# Fitting an antibody to a DUF2442 protein

The surface we are concerned with belongs to a bacterial DUF2442 domain-containing protein. It is a patch of loops and helices, with acidic and aromatic side chains running between an arginine near the N-terminus and a lysine-bearing loop. An antibody Fv covered it.

The target: MLRPTAISVTVQKDYTLKVIFNNGETKIFDVKPYIKGSWYSRLKDFSYFSLAKADGFTVIWPDGQDICPDELYYNSVPV

The starting antibody: VH: QVQLVQSGAEVKKPGASVKVSCKAFGYYFLYYYIHWVRQAPGQGLEWVGWIKAYRGRTNYAQKFQGRVTMTRDTSISTAYMELSRLRSDDTAVYYCARGKPPRSGLDIWGQGTMVTVSS VL: DIQMTQSPSSVSASVGDRVTIACRASESIEDELNWYQQRPGKAPQLLIYAASSLQSGVPSRFSGSGSGTDFTLTINSLQPEDFATYYCQQDYSQNLTFGGGTKLEIK

Folding the sequences together gives this model.
Amino acid sequence: MLRPTAISVTVQKDYTLKVIFNNGETKIFDVKPYIKGSWYSRLKDFSYFSLAKADGFTVIWPDGQDICPDELYYNSVPV
Amino acid sequence: QVQLVQSGAEVKKPGASVKVSCKAFGYYFLYYYIHWVRQAPGQGLEWVGWIKAYRGRTNYAQKFQGRVTMTRDTSISTAYMELSRLRSDDTAVYYCARGKPPRSGLDIWGQGTMVTVSS
Amino acid sequence: DIQMTQSPSSVSASVGDRVTIACRASESIEDELNWYQQRPGKAPQLLIYAASSLQSGVPSRFSGSGSGTDFTLTINSLQPEDFATYYCQQDYSQNLTFGGGTKLEIK
């Protein structure tokens, strides 16, 4: 059975994501621990960070940064 | 019992192509990247590239651009690496390994596939 | 590409010894450095990620340290199964690179 997948995302100013999953849950994911290295440090720019979208599977950014769905679901906290 | 199982050894002539498979067990294949890493006899590890299982996006080491193609079949949880225009210095063990975005190291490795290129 | 230089290329040691292995990056990679162990004839195994985080199932005698460009792997109280080749690898960029390896041999 597949894990719940992200169907929408709302970007928050503290570098967290409010994610609605296909099972109806809404959870908050803290992106800050993942914003490092040459590829993911692009997310430090909030105007770029705010371009996050849910693609029906996970959260993705325009240049192709994404988050493992297991990380997104299990490392987020209920609203 | 998370594991990656690779196809068997291959012997090829210069100029040919080889396609190595890597089947995933015990985890959700779509959630992770598959990396390919090779090791020539008596030499160190060399990264070839990765494929994102979900959408098939790839990133190849510059050395292999134009000669390597990575694909996957999500219905059988299998990744593939094809290397074309083989030459003798492509002789190596080719490993697949699992990674997840963002970073976490390559935590599960296949057993390796020996590819020998000789005339 | 970010070049990774390991030293020494080989080291001889006895069971019970403490060994350190160095890895240097050609530019700052922050803490994006992983360590692998490879026993002869076997696939590599992840030991350390993010410079100092111990992978699940890896004995506590292994530790990693460093940031920026200079990193070390330390093995306290060597065991017979620790005689292997060790590789560092950066994942700071999407183009991963490995160090040349350090072979740890029994004295």

Every verdict on binding here is a prediction drawn from a computed structure, with nothing measured. Numbering is sequential along each chain. Antibody residues are marked heavy or light, and the rest are the target's.

At the outset, heavy CDR-H1 lay against R3, F57 and D70, and CDR-H2 paired positive charges with D55 and D66. CDR-H3 reached from C68 to Y34 and Y40, while the light chain covered K36 through W39. Each mutant was made from the best design so far, the baseline.

## CDR-H3 and the loops around it

We begin with heavy P101H/light E32L, for which predicted affinity rose sharply. The proline had rested on D66 and C68, with a backbone hydrogen bond to C68, whereas histidine leaned on Y34. Light L32 lay against K36, as the glutamate had. An aromatic partner for Y34 may have helped, or a nonpolar one for the lysine's carbon chain. Both mutations entered the baseline.

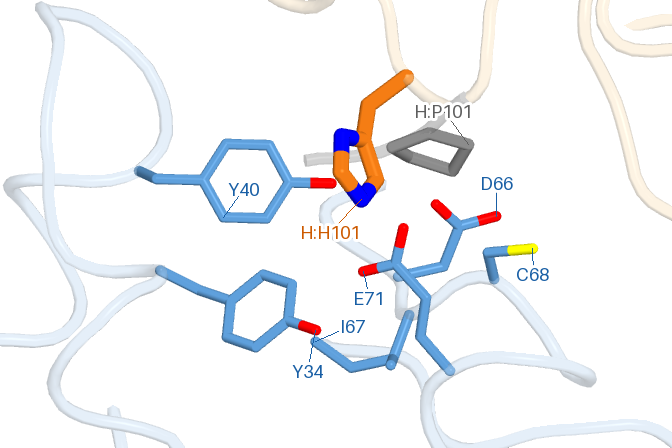
Heavy P101H near Y34, D66 and C68, with the old side chain gray, the new one orange and target residues blue. Dashes in these pictures mark polar contacts in a single prediction; the text follows the consensus of the predictions, so the two can differ.

Heavy Y31L/light Q94Y was a far poorer predicted binder. Heavy Y31 had touched R3, F57, P69 and D70 and hydrogen-bonded to the R3 backbone, while light Q94 had rested on W39. The mutant could not be placed reliably, so we cannot say what replaced those contacts.

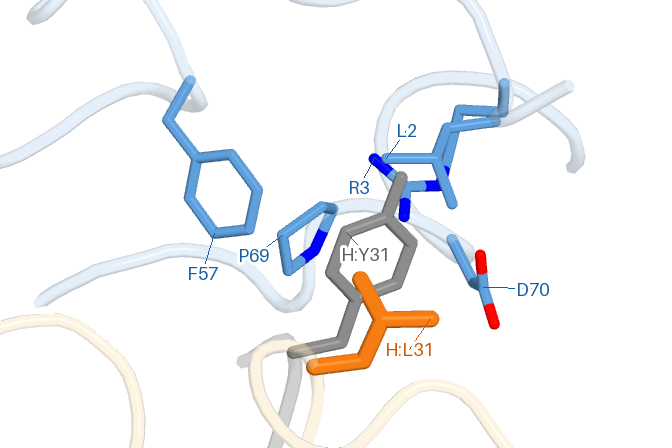
Heavy Y31L beside R3, F57, P69 and D70.

With heavy Y28W/Y54L, the modelled interaction got much weaker. Tryptophan traded a hydrogen bond to the M1 backbone for contact with R3, T5, F57 and P69, but heavy Y31 lost R3 and heavy L30 lost F57. Perhaps the larger ring displaced its neighbours. Heavy L54 also gave up F57 and only grazed D55.

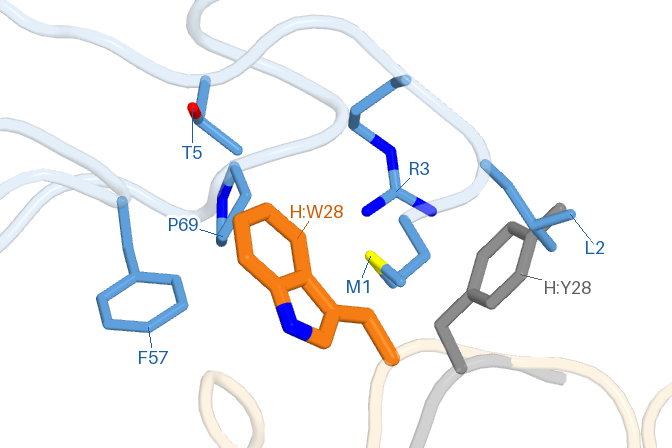
Heavy Y28W among M1, R3, T5, F57 and P69.

Heavy L30D/Y54F/R103Y was predicted to be beneficial. Aspartate kept the leucine's contact with F57 and added a salt bridge to R3, and phenylalanine stayed on F57 without the hydroxyl. Where heavy R103 had touched Y34, tyrosine met K36 and Y40 and hydrogen-bonded to the K36 backbone. Removing a positive charge near that lysine plausibly helped too. All three mutations were carried forward.

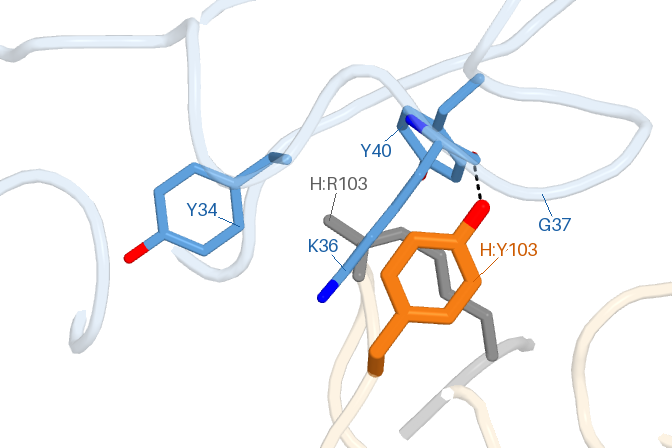
Heavy R103Y near Y34, K36 and Y40, with the old binder laid onto the new pose.

## Along K36, W39 and Y40

Heavy F54Y/light L32E restored two starting residues, and predicted affinity fell. Tyrosine still met F57, and glutamate touched G37 as well as K36, but CDR-H3 shifted and lost contacts with C68. Either site, or both, may prefer the less polar side chain.

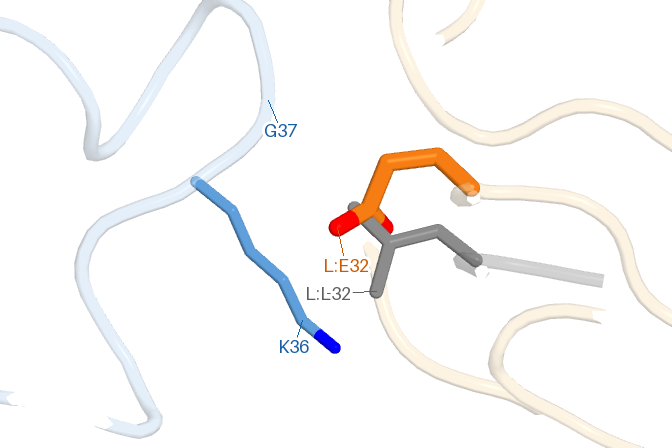
Light L32E beside K36 and G37.

For heavy P102L/light Q94Y, predicted affinity dropped steeply. Proline had nestled against Y34, Y40 and I67, whereas leucine met W39 and Y40. Light Y94 stayed on W39. A backbone hydrogen bond between heavy H101 and C68, present in this baseline, disappeared, suggesting that the rigid proline had helped shape the loop.

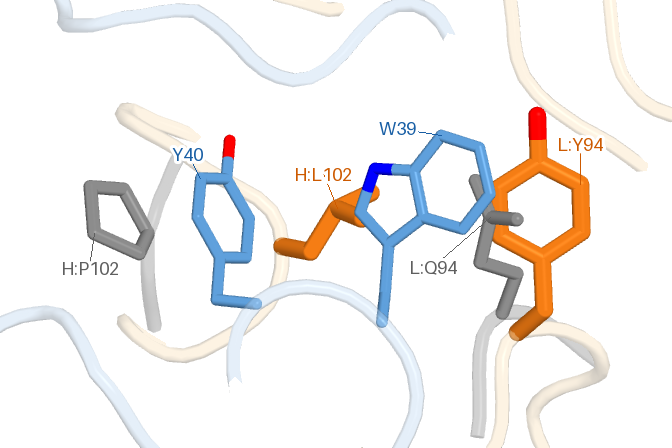
Heavy P102L/light Q94Y near W39 and Y40, with the old binder laid onto the new pose.

At the same positions, heavy P102R/light Q94V was predicted to be strongly deleterious. Arginine also left Y34 and I67 for W39, valine kept the glutamine's W39 contact, and the same bond to C68 went. The repetition pointed toward the proline, although it was never changed alone.

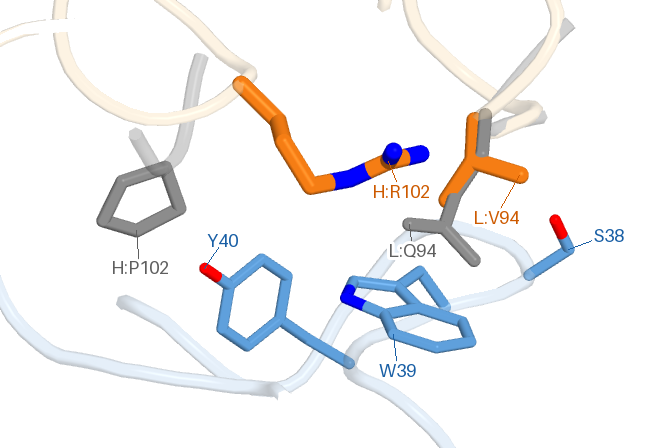
Heavy P102R/light Q94V near S38, W39 and Y40, with the old binder laid onto the new pose.

## CDR-H1 between R3 and the acids

Heavy Y28D/light L32N made the modelled interaction much weaker. Aspartate replaced the ring's packing on R3 with a salt bridge, but it also sat near the like charge of D70, which may have offset that attraction. Asparagine merely brushed K36 and G37, and heavy P102 came away from Y34 and Y40.

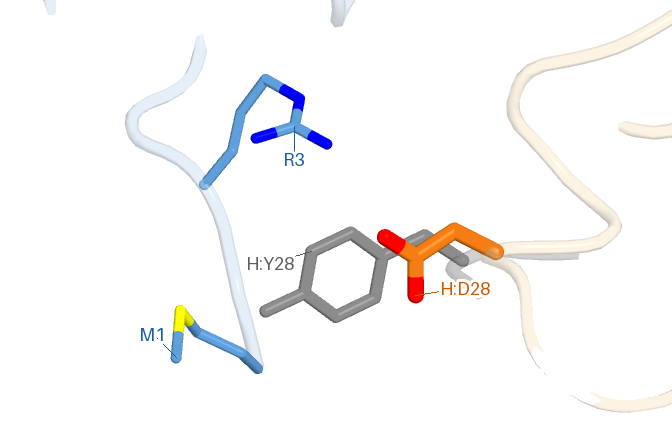
Heavy Y28D beside M1 and R3.

Next came heavy Y31L/Y33L, a much poorer predicted binder. Heavy L31 kept R3, F57 and P69, but lost D70 and the hydrogen bond that the tyrosine now made to the P4 backbone. Heavy L33 lost the bond to D66 and found no stable partner. Leucine offers neither tyrosine's reach nor its hydroxyl, which could explain both losses.

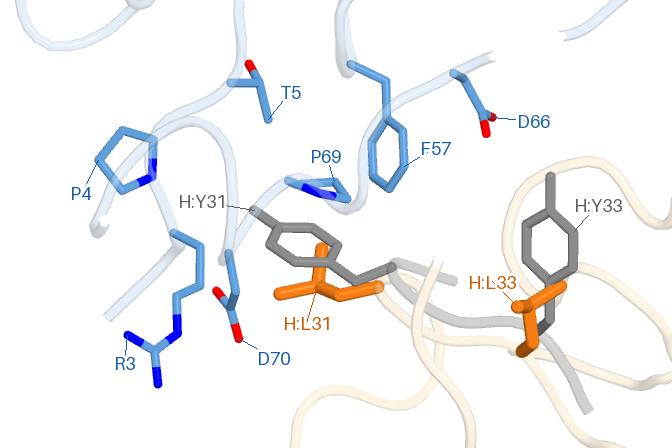
Heavy Y31L/Y33L with R3, P4, F57, D66, P69 and D70.

Predicted affinity fell a long way with heavy Y31R/F54Y. Arginine formed a salt bridge to D70 but abandoned R3, P4, F57 and P69. Heavy Y54 left F57 to hydrogen-bond with D66. The new polar pairings apparently could not repay so much lost packing.

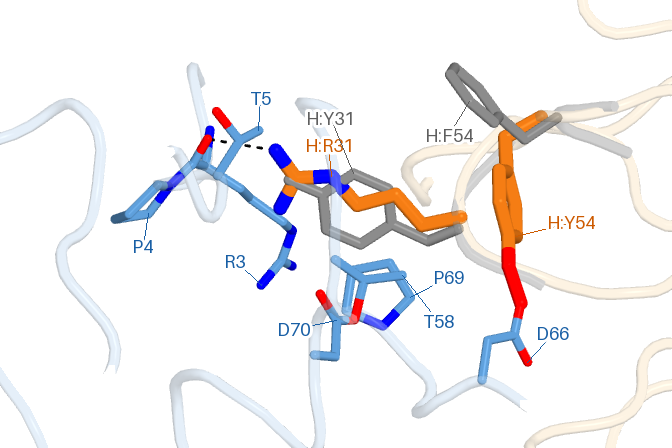
Heavy Y31R/F54Y with R3, P4, D66, P69 and D70.

Heavy Y28E/light Q94L was predicted to be deleterious. Glutamate only skimmed M1 and R3, forming no salt bridge, while leucine preserved contact with W39. Losing the ring against R3 seemed the likelier cause.

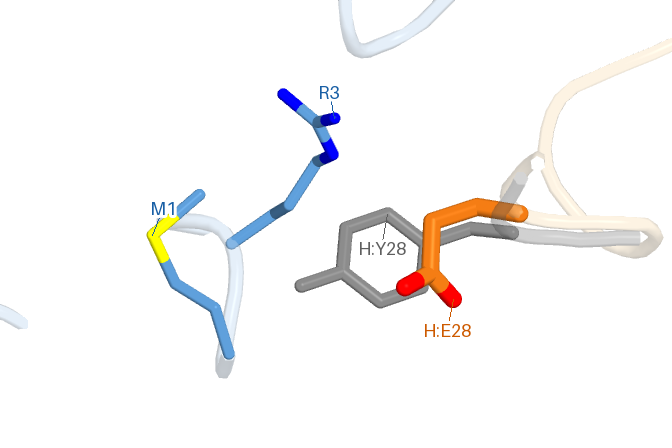
Heavy Y28E beside M1 and R3.

With heavy Y28I/Y31L/Y33A, the modelled interaction weakened greatly. Isoleucine still touched R3, but leucine again missed P4 and D70, and alanine had nothing to offer D66. The same two tyrosine hydrogen bonds had gone as in the double leucine mutant.

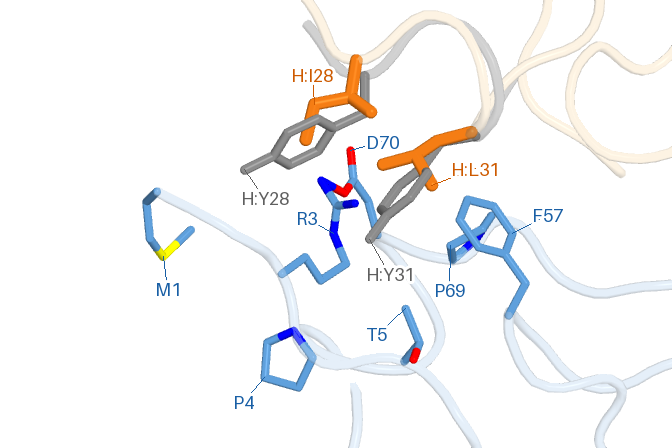
Heavy Y28I/Y31L with R3, P4, F57, P69 and D70.

## CDR-H2 and the wider interface

Heavy K52S/R55Y was a better predicted binder. Notice that it surrendered the salt bridges from heavy K52 to D66 and from heavy R55 to D55. Serine made no lasting contact, while tyrosine hydrogen-bonded to D55 and lay against I60. Tyrosine may suit that mixed polar and nonpolar spot, and charged groups are costly to pull out of water. The pair joined the baseline, their separate contributions unknown.

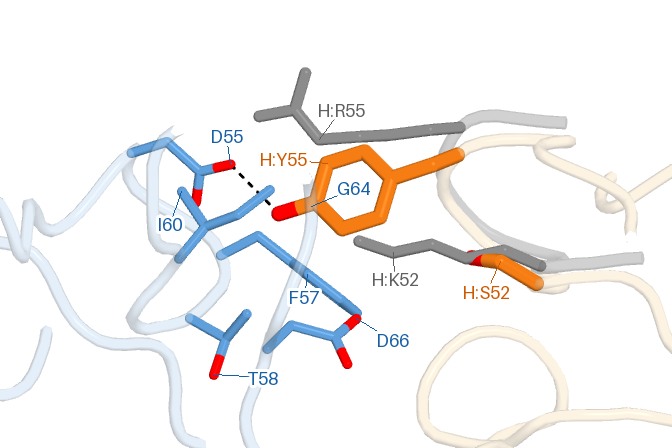
Heavy K52S/R55Y near D55, I60 and D66.

Heavy Y55G/light Y92G lowered predicted affinity sharply. Heavy G55 lost both D55 and I60. Light G92 kept its backbone hydrogen bonds to S38 but no longer covered G37, and elsewhere the heavy D30 salt bridge to R3 broke. Besides removing the rings, glycine may have loosened both loops.

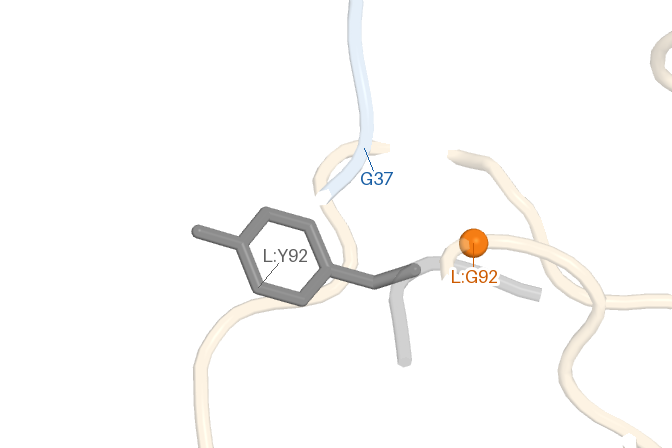
Light Y92G beside G37.

The triple mutant heavy Y31L/Y32I/K100N was predicted to be highly deleterious. Leucine lost F57 and the P4 bond. Isoleucine gave up the tyrosine's contact with C68 and its hydrogen bond to D70. Asparagine scarcely reached C68, where lysine had spanned C68 and E71. The shorter side chains seemed unable to fill this region.

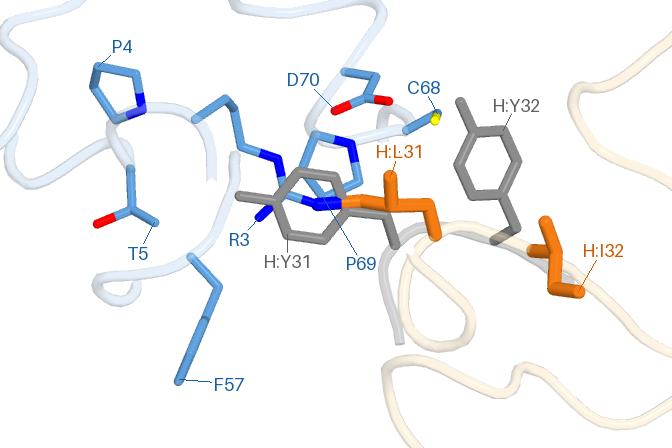
Heavy Y31L/Y32I with P4, F57, C68 and D70.

For heavy Y28Q/D30M, the modelled interaction got weaker. Glutamine only grazed M1 and L2, and methionine hardly met F57. R3 thus lost both a ring to lie against and its salt bridge, and either loss could have mattered.

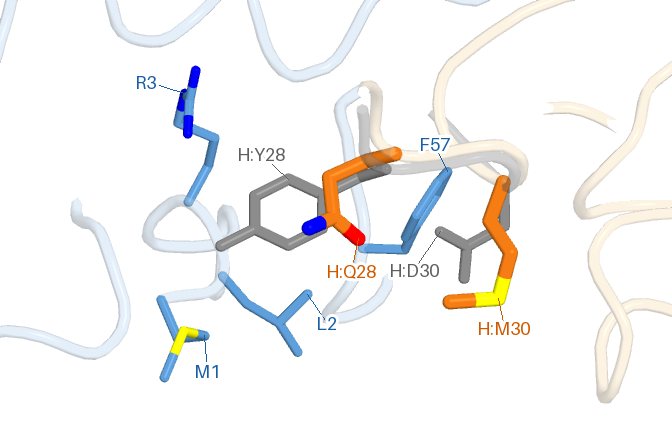
Heavy Y28Q/D30M with M1, L2, R3 and F57.

Heavy F54Y/heavy Y55R/light L32E brought back three starting residues and gave a far poorer predicted binder. Arginine formed salt bridges to D55 and D66, glutamate formed one to K36, and packing on F57, I60 and K36 survived. These contacts did not explain the fall, though the cost of burying polar groups is one possibility.

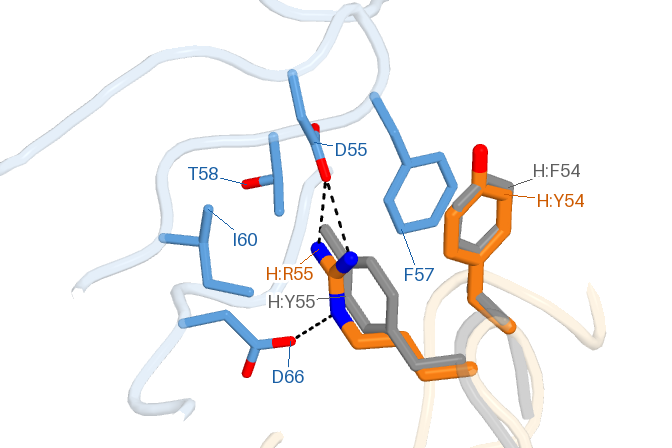
Heavy F54Y/Y55R near D55, F57, I60 and D66.

## The whole interface

The best design overall carried heavy L30D/K52S/Y54F/R55Y/P101H/R103Y and light E32L. It was a far better predicted binder than the start, with a confidently modelled interface.

Its sequence: VH: QVQLVQSGAEVKKPGASVKVSCKAFGYYFDYYYIHWVRQAPGQGLEWVGWISAFYGRTNYAQKFQGRVTMTRDTSISTAYMELSRLRSDDTAVYYCARGKHPYSGLDIWGQGTMVTVSS VL: DIQMTQSPSSVSASVGDRVTIACRASESIEDLLNWYQQRPGKAPQLLIYAASSLQSGVPSRFSGSGSGTDFTLTINSLQPEDFATYYCQQDYSQNLTFGGGTKLEIK

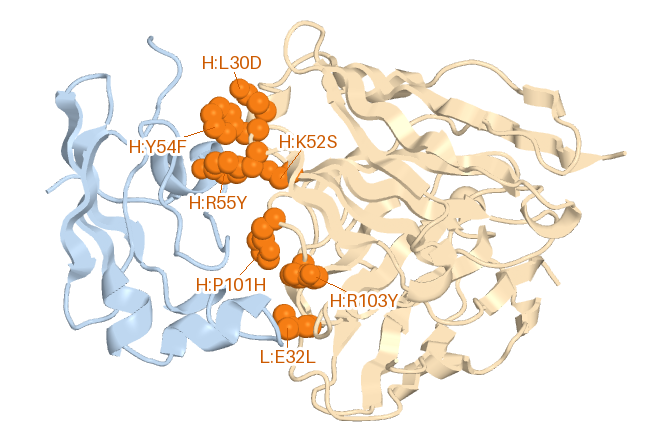
The final complex, with the target pale blue, the binder pale orange and side chains that differ from the start as orange spheres.

So what does this target want? The mutations always came in groups, so each preference is an inference. The predictions favor a core of tyrosines at heavy 31, 32 and 33, the first lying across R3, F57 and P69 and the others hydrogen-bonding to D70 and D66. Beside R3, they favor tyrosine at heavy 28 and aspartate at heavy 30. In CDR-H2, they favor phenylalanine at heavy 54 against F57, and tyrosine at heavy 55 across D55 and I60, together with serine at heavy 52.

Toward Y34, W39 and Y40, the favored arrangement is heavy P102 flanked by the rings of heavy H101 and Y103. Nonpolar light L32 lies against K36, and light Y92 covers G37 while its backbone holds S38.

The predictions argue against trimming the central tyrosines, replacing heavy P102, putting an acid at heavy 28 or reducing contact rings to glycine. They also caution against chasing salt bridges, since several mutants gained them and still fell in predicted affinity.